# An antibody Fv against an archaeal YggU family protein

An arginine projected from a strand of the target, a YggU family protein from Candidatus Woesearchaeota, into a cluster of antibody glutamates. Neighbouring strands, loops and a helical surface made up the rest of the site. All structures and binding changes were computed rather than measured, the changes reflecting a predictive model's rating of each interface.

Target sequence: MDAGKLSQEKQIRIIVKPNAKETKIIGIDEARNALRVDVAAPADKDKANKEVIKFFSRLLKKRVGIAHGLRSKEKILRVMD

Starting Fv: VH: QVQLQESGAEVMKPGASVKISCKATGYTFTSHLMEWVKQRPGHGLEWIGEIDPKRGTAYYNEKFKGKATFTADTSSNTAYMQLSSLTSEDSAVYYCARESRGFAYWGQGTTLTVSS VL: DIELTQSPATLSVTPGDSVSLSCRASQSVDDYLHWYQQKSHESPRLLIKYATELASGIPSRFSGSGSGTDFTLSINSVETEDFGMYFCQQALMAPYTFGGGTKLEIK

Here is the predicted structure of the unmutated complex.
Amino acid sequence: MDAGKLSQEKQIRIIVKPNAKETKIIGIDEARNALRVDVAAPADKDKANKEVIKFFSRLLKKRVGIAHGLRSKEKILRVMD
Amino acid sequence: QVQLQESGAEVMKPGASVKISCKATGYTFTSHLMEWVKQRPGHGLEWIGEIDPKRGTAYYNEKFKGKATFTADTSSNTAYMQLSSLTSEDSAVYYCARESRGFAYWGQGTTLTVSS
Amino acid sequence: DIELTQSPATLSVTPGDSVSLSCRASQSVDDYLHWYQQKSHESPRLLIKYATELASGIPSRFSGSGSGTDFTLSINSVETEDFGMYFCQQALMAPYTFGGGTKLEIK
Repeated sequence: MDAGKLSQEKQIRIIVKPNAKETKIIGIDEARNALRVDVAAPADKDKANKEVIKFFSRLLKKRVGIAHGLRSKEKILRVMD
Repeated sequence: QVQLQESGAEVMKPGASVKISCKATGYTFTSHLMEWVKQRPGHGLEWIGEIDPKRGTAYYNEKFKGKATFTADTSSNTAYMQLSSLTSEDSAVYYCARESRGFAYWGQGTTLTVSS
Repeated sequence: DIELTQSPATLSVTPGDSVSLSCRASQSVDDYLHWYQQKSHESPRLLIKYATELASGIPSRFSGSGSGTDFTLSINSVETEDFGMYFCQQALMAPYTFGGGTKLEIK
């Protein structure tokens, strides 16, 4: 996965699978133009959301928030700066 | 000298629609998200949503879904917000703002008055 | 939605006083908290970004502190131009909510 190209985007669509052993990008859903992401956090929406933010902030070396889908497996990340 | 210039004040009747514009100068229009904010006495500042001018994709506060619609015209460097089915609750000042590590640049505000 | 509670609602001071304004979040927003000033009939002005970073062009008498749920905006030696409304805003999770504001007014 090219983190440099991802960090150029202002918004990133992802599809989350919670309760994974580790948080990682596992592929691309071409039909939805979204990243499939395993999330090492319970299905609890708040915990999964915080894990997603932490992971992508570290990966992209930029601040990341959630613009949409707080209670959904499909989420839109806002990439800041 | 980033500048956001909004369209002028509007007086509208209930049930009508209005389109507020926000013309951006002094930066590459497609390089930043554009934000929309409502300010009404007694209700403070409310985030309506944002649009990515490069892709034309918009995301809304659930409270404003069905009320607000965002578009962006990259040929004129102008963002638009349309408010539909107006009621007196829509009377407010509306701001556009550019997102860049916070809302660093704001339009001057557009006052909308909805009266019967 | 993440609720932001600002206190006090009104602060009456004389120029030269030092003051602190509080913003409390209903859940942690880490350091994703911004502060804005708004004077009568003006657009908001960004003061502090990410809890502690002074925005461009803002005088050093302004400072921010805190993380998680408790945040403070401090003004060292208030000047007459500082009177107005102050709002916090969280930027971690949409909707990007604002606090209800603190009015800083002359005593």

HC and LC mark the binder's heavy and light chains, and residues without either label belong to the target. Numbering is sequential along each chain. Each design was made from, and compared with, the best one so far, called the baseline.

## Arg78 and the neighbouring strand

The first design carried LC Ala94Ser in CDR-L3. The alanine lay against target Ala67 and shared a main-chain hydrogen bond with Ile66. Computed binding went down, and the edit was dropped. No reliable bound arrangement emerged, so it is only an inference that a hydroxyl, which needs a polar partner, suited this spot less than a plain methyl group.

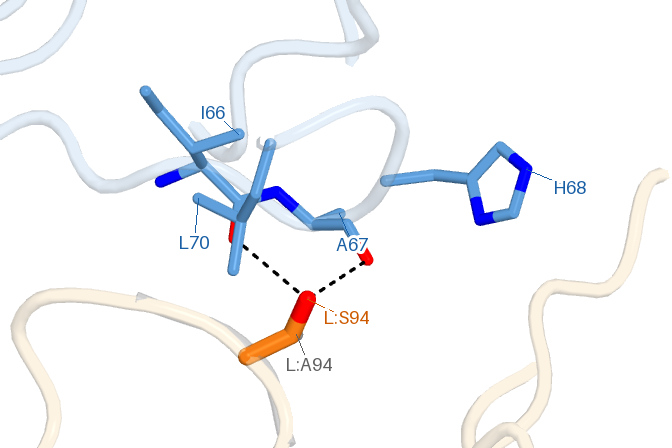
LC Ala94Ser, with the old side chain in gray, the new one in orange, and target Ile66, Ala67, His68 and Leu70 in blue. Each close-up shows one of several predicted models, with close polar atoms joined by dashes; the text follows the consensus of the predictions, so the two can differ.

HC Glu99Tyr altered a CDR-H3 glutamate that rested against Arg78 and formed a salt bridge with it. This design was a poorer predicted binder and was set aside. Its placement on the target was uncertain, but a bulky, neutral ring may have fitted badly where the flexible acid had been.

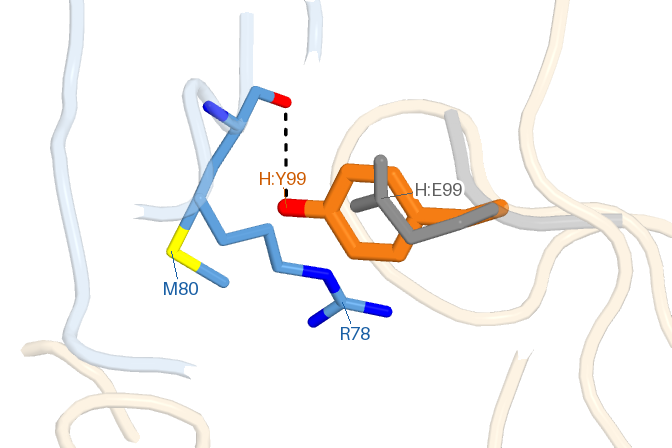
HC Glu99Tyr beside target Arg78 and Met80.

LC Tyr96Leu replaced a CDR-L3 tyrosine that leaned on Arg78 and hydrogen-bonded to the backbone of Ile66. The design was predicted to bind far more tightly and became the baseline. Leucine kept the Arg78 contact without the hydrogen bond. HC Leu33 and HC Glu99 both lost touch with Arg78, the glutamate giving up its salt bridge and meeting Met80, while HC Asp52 settled against Gln11, near the like-charged Glu9. These contacts do not readily explain the gain; perhaps the smaller side chain let the surfaces seat better.

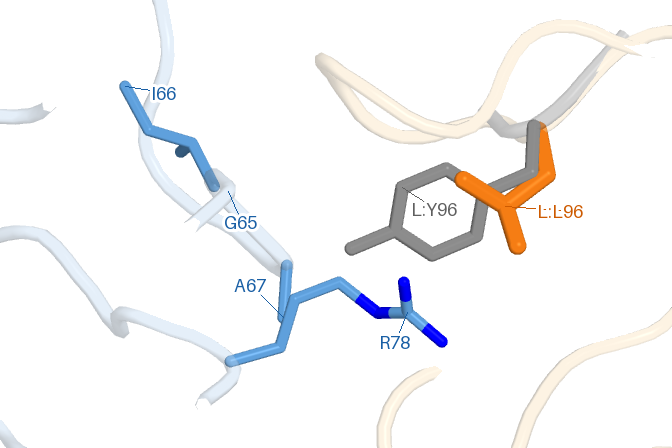
LC Tyr96Leu with target Gly65, Ile66, Ala67 and Arg78.

The next design combined HC Glu50Leu with LC Asp30Gly/Asp31Ser. These acids, in CDR-H2 and CDR-L1, formed salt bridges with Arg78, Lys50 and Arg63, respectively. Computed binding fell steeply, and the baseline stood. The complex could not be modelled with confidence. Removing negative charge opposite a basic surface was the likely cause, although no single edit could be blamed.

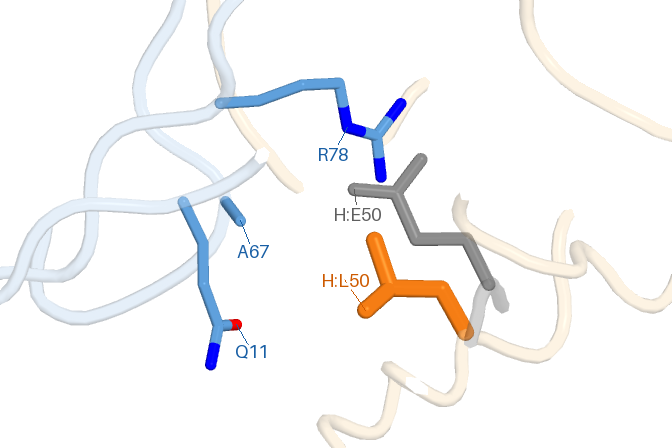
HC Glu50Leu near target Gln11, Ala67 and Arg78.

## The helical surface and the Glu9 to Gln11 segment

HC Thr28Ser was paired with LC Met93Tyr. The CDR-H1 threonine had no lasting contact with the target, whereas the CDR-L3 methionine touched Asn49, Lys50 and Leu70. The pair was superior by the score, and both edits were carried forward. LC Tyr93 retained the methionine's partners, added Asp46, Ile53 and Ile66, and hydrogen-bonded to Asp46. LC Asp30 also came to rest against Lys50. Since HC Ser28 remained unengaged, the broad ring spanning helix, strand and loop was the likelier contributor, though it was not tested alone.

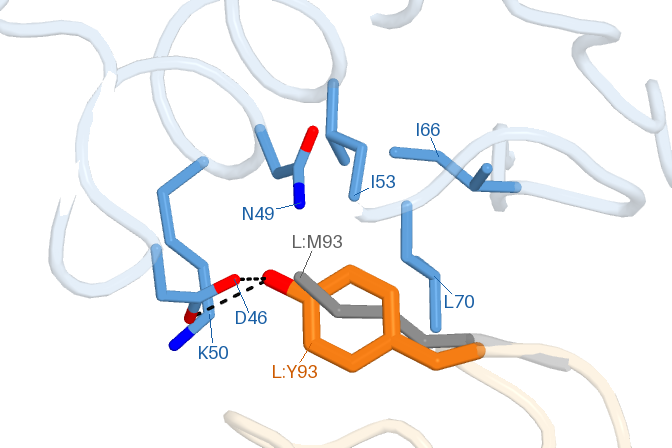
LC Met93Tyr among target Asp46, Asn49, Lys50, Ile53, Ile66 and Leu70.

HC Ser31Pro/Arg55Asp changed a CDR-H1 serine that made a backbone hydrogen bond to Lys10 and a CDR-H2 arginine that formed a salt bridge with Glu9. The result was a much poorer predicted binder and was discarded. Proline only grazed Lys10, and aspartate found no stable partner. HC Thr30 and HC Asp52 picked up contacts with Lys10, but the latter left Gln11, and HC Thr57 lost a hydrogen bond to that residue. Charge reversal opposite Glu9 and a stiffened loop could each have contributed.

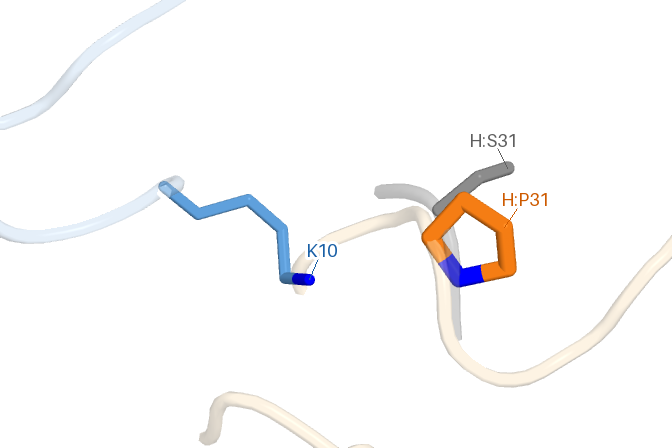
HC Ser31Pro next to target Lys10.

## Arg63 and the C-terminal strand

HC Leu33Asn/Glu99Trp/Arg101Glu spanned CDR-H1 and CDR-H3. The leucine covered Lys10 and Gln11, the glutamate touched Met80, and the arginine lay against Asp81, bonding to its backbone while close to the like-charged Arg63. The design was predicted to bind much more weakly and was not kept. Tryptophan reached Arg78 and Met80, but asparagine scarcely met Lys10 and Gln11. HC Glu101 stayed against Asp81 without the hydrogen bond. Lost packing, a bulky ring and an acid facing an acid may have outweighed new contacts, including a salt bridge from HC Asp52 to Lys10.

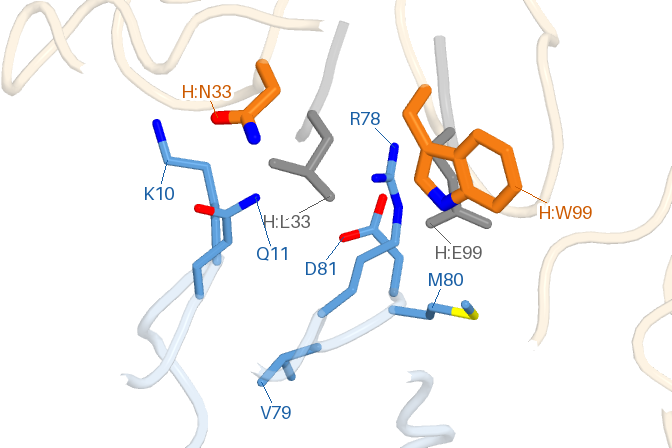
HC Leu33Asn/Glu99Trp with target Lys10, Gln11 and Arg78 through Asp81.

In LC Tyr50Gln/Thr52Lys/Ala91Ser, the original CDR-L2 tyrosine lay on Arg63, the nearby threonine had no regular target partner, and the CDR-L3 alanine made a backbone hydrogen bond to Arg78. Computed binding went up, and all three edits entered the baseline. Each new residue behaved much like its predecessor. Elsewhere, HC Glu99 regained its packing and salt bridge with Arg78, HC Arg101 settled against Arg63, and LC Tyr93 let go of Asp46. The benefit may thus have come from a small repositioning, which could not be assigned to one edit.

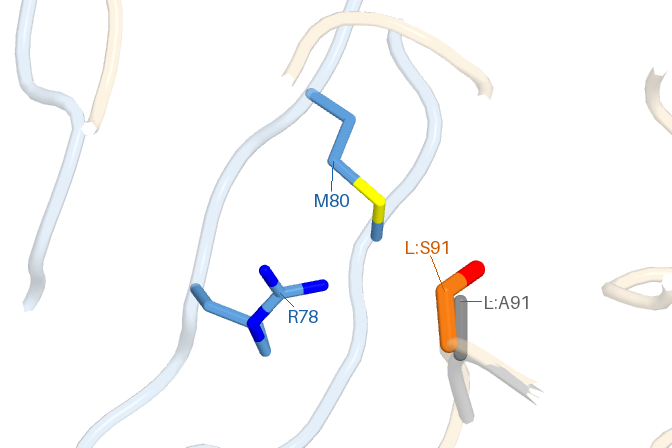
LC Ala91Ser beside target Arg78 and Met80.

## Ile53, Gln11 and Asp81

HC Leu33Ser came with LC Leu92Phe. The heavy-chain leucine contacted Lys10 and Gln11, while the CDR-L3 leucine sat on Ile53 and shared a main-chain hydrogen bond with Ile66. This design was far inferior by the score, so both leucines stayed. With no trustworthy model of the complex, the cause remained open: serine may have been too small for one site, or phenylalanine too large for the other.

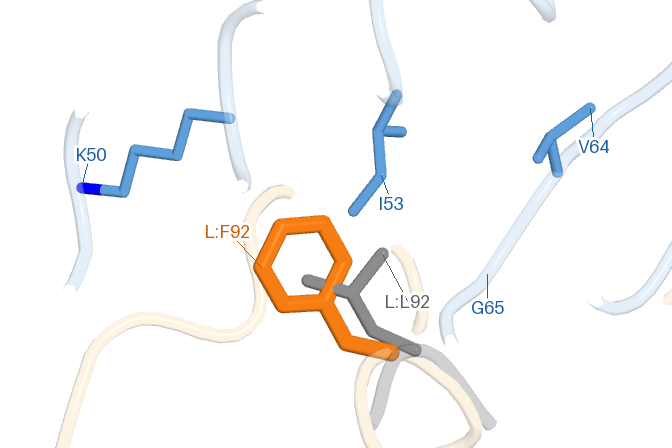
LC Leu92Phe near target Lys50, Ile53, Val64 and Gly65.

HC Thr57Ala/Ser100Arg replaced two small hydroxyl residues. The CDR-H2 threonine hydrogen-bonded to Gln11 and the CDR-H3 serine to Asp81, each through both backbone and side chain. Predicted binding dropped sharply, and neither edit was retained. Alanine merely brushed Gln11, as arginine did Met80. HC His32 lost its hydrogen bond to Asp81, although HC Arg101 gained a salt bridge there. The short, directional hydrogen bonds were probably worth more than the new charge pair.

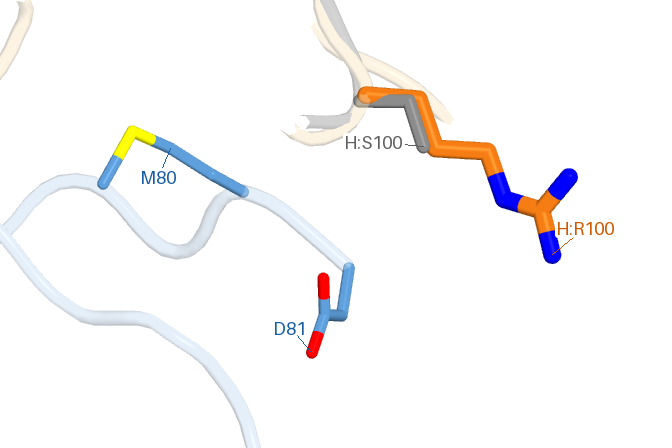
HC Ser100Arg with target Met80 and Asp81.

In HC Ser31Gly/Tyr59Arg/Ser100Pro, the first serine by now only skimmed Lys10, the CDR-H2 tyrosine lay across Gln11, His68 and Ile76, and the second serine held Asp81. A far poorer predicted binder resulted, leaving the baseline unchanged. Its contacts could not be assigned reliably. Arginine would lack the tyrosine's aromatic face, and proline has neither a hydroxyl nor a backbone NH to offer Asp81, so either edit might have been costly.

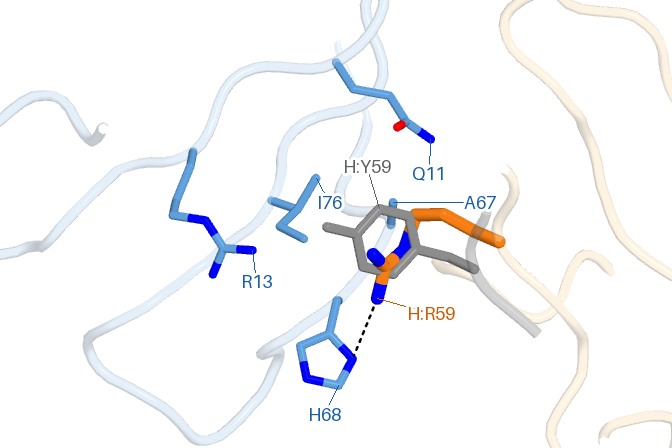
HC Tyr59Arg among target Gln11, Arg13, Ala67, His68 and Ile76.

HC Thr30Met/Asp52Ser/Ser100Gly involved a CDR-H1 threonine with no persistent contact, the CDR-H2 aspartate lying on Gln11 near Glu9, and again the serine bonded to Asp81. The design was predicted to bind more weakly and was dropped. Methionine found no partner, while HC Ser52 and HC Gly100 made only glancing contact with Gln11 and Met80, respectively. Any relief of repulsion from Glu9 apparently failed to repay the lost packing and hydrogen bonds.

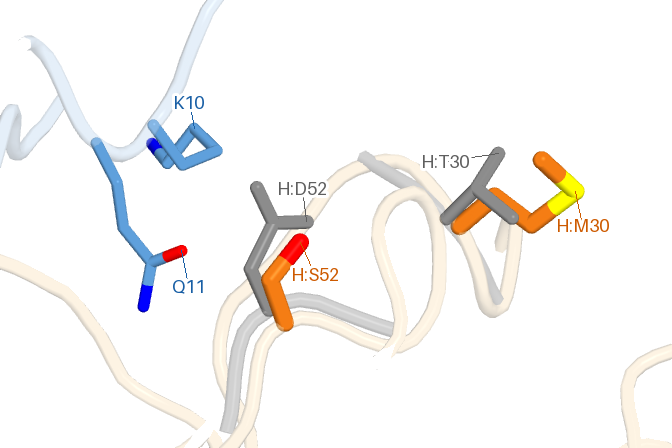
HC Thr30Met/Asp52Ser with target Lys10 and Gln11.

## The surface around Lys50 and Val64

HC Asp52Asn was combined with LC Asp30Leu/Tyr93Glu. The heavy-chain aspartate touched Gln11, and the light-chain aspartate lay against Lys50 in a salt bridge. The tyrosine covered Asn49, Lys50, Ile53, Ile66 and Leu70. Computed binding went down greatly, and the edits were rejected. Asparagine kept the Gln11 contact, and leucine touched Lys50 without the charge pairing. LC Glu93 formed a salt bridge with Lys45 but approached the acidic Asp46 and retained only Leu70 of the ring's partners. Uncovering this patch and loosening the hold on Lys50 probably both mattered.

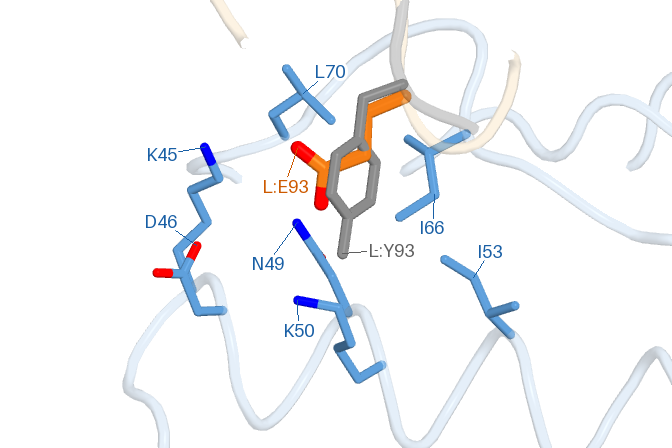
LC Tyr93Glu with target Lys45, Asp46, Asn49, Lys50, Ile53, Ile66 and Leu70.

LC Tyr32Phe changed a CDR-L1 tyrosine that nestled against Arg63, Val64 and Met80 and hydrogen-bonded to the Val64 backbone. By the score the design was far inferior, and tyrosine was retained. Phenylalanine preserved the packing but not the bond. Hydrogen bonds from HC Thr57 to Gln11 and from LC Ser28 to Lys50 also disappeared, as did the contact of LC Tyr93 with Asn49. This single edit isolated the hydroxyl, which likely helped to position the whole Fv.

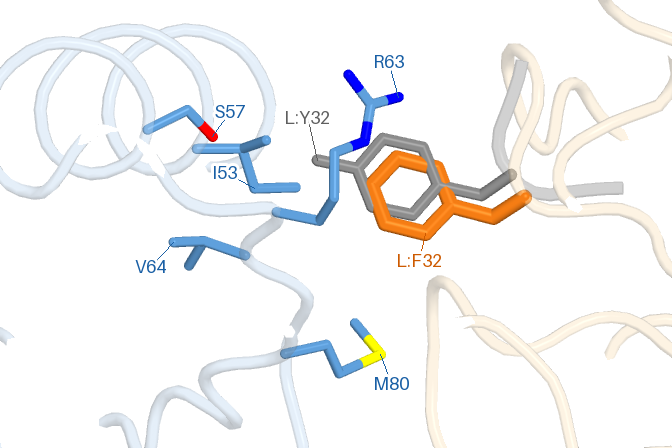
LC Tyr32Phe near target Ile53, Ser57, Arg63, Val64 and Met80.

HC Leu33Ser was joined to LC Gln50Tyr/Tyr93Ile. The leucine rested on Lys10 and Gln11, the glutamine on Arg63, and the tyrosine on the patch from Asn49 across to Leu70. The design was predicted to bind far more weakly and was not adopted. Serine hardly reached Lys10, the restored LC Tyr50 still met Arg63, and isoleucine touched only Leu70. HC Asp52 traded Gln11 for a salt bridge with Lys10, and HC Glu99 lost its packing against Arg78. The two smaller side chains plausibly left too much surface uncovered.

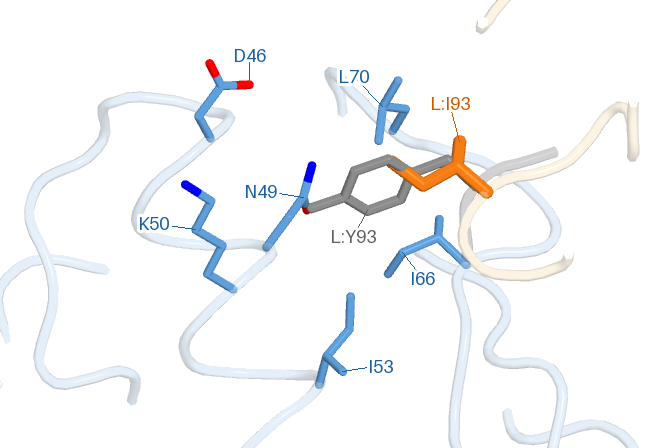
LC Tyr93Ile among target Asp46, Asn49, Lys50, Ile53, Ile66 and Leu70.

## The whole interface

The best design carried HC Thr28Ser and LC Tyr50Gln/Thr52Lys/Ala91Ser/Met93Tyr/Tyr96Leu. It was a far better predicted binder than the starting Fv, and its interface was modelled with confidence.

Final Fv: VH: QVQLQESGAEVMKPGASVKISCKATGYSFTSHLMEWVKQRPGHGLEWIGEIDPKRGTAYYNEKFKGKATFTADTSSNTAYMQLSSLTSEDSAVYYCARESRGFAYWGQGTTLTVSS VL: DIELTQSPATLSVTPGDSVSLSCRASQSVDDYLHWYQQKSHESPRLLIKQAKELASGIPSRFSGSGSGTDFTLSINSVETEDFGMYFCQQSLYAPLTFGGGTKLEIK

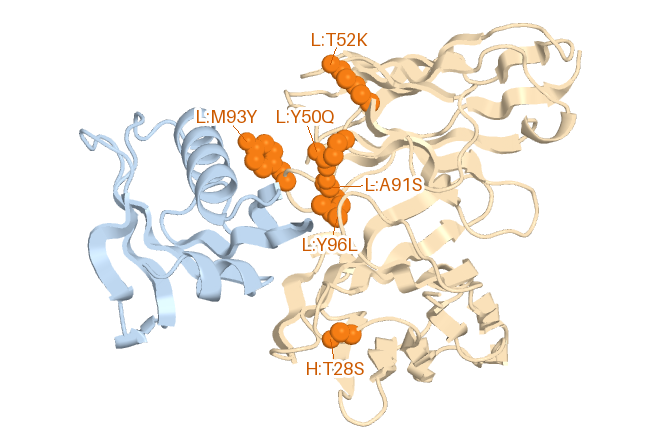
The whole final complex, with the target in pale blue, the binder in pale orange, and side chains that differ from the start as orange spheres.

The clearest preferences came from single edits. Around target Arg78, the predictions favor leucine over tyrosine at LC position 96 and glutamate over tyrosine at HC position 99. Along the strand from Val64 to Ala67, they favor LC Tyr32, with its hydroxyl, and alanine over serine at LC position 94.

With less certainty, because the edits came in groups, the predictions favor acids facing the target's basic residues: HC Glu50, alongside the unedited HC Glu35, at Arg78, LC Asp30 at Lys50, and LC Asp31 at Arg63. They also favor broad rings at LC Tyr93 and HC Tyr59, aliphatic packing from HC Leu33 and LC Leu92, a positive HC Arg55 opposite Glu9, and the small hydroxyl side chains of HC Thr57 and HC Ser100 for Gln11 and Asp81. They disfavor stripping away the acids, shrinking the side chains that cover Gln11 and the helical patch, and giving up the hydrogen bonds to Val64 and Asp81.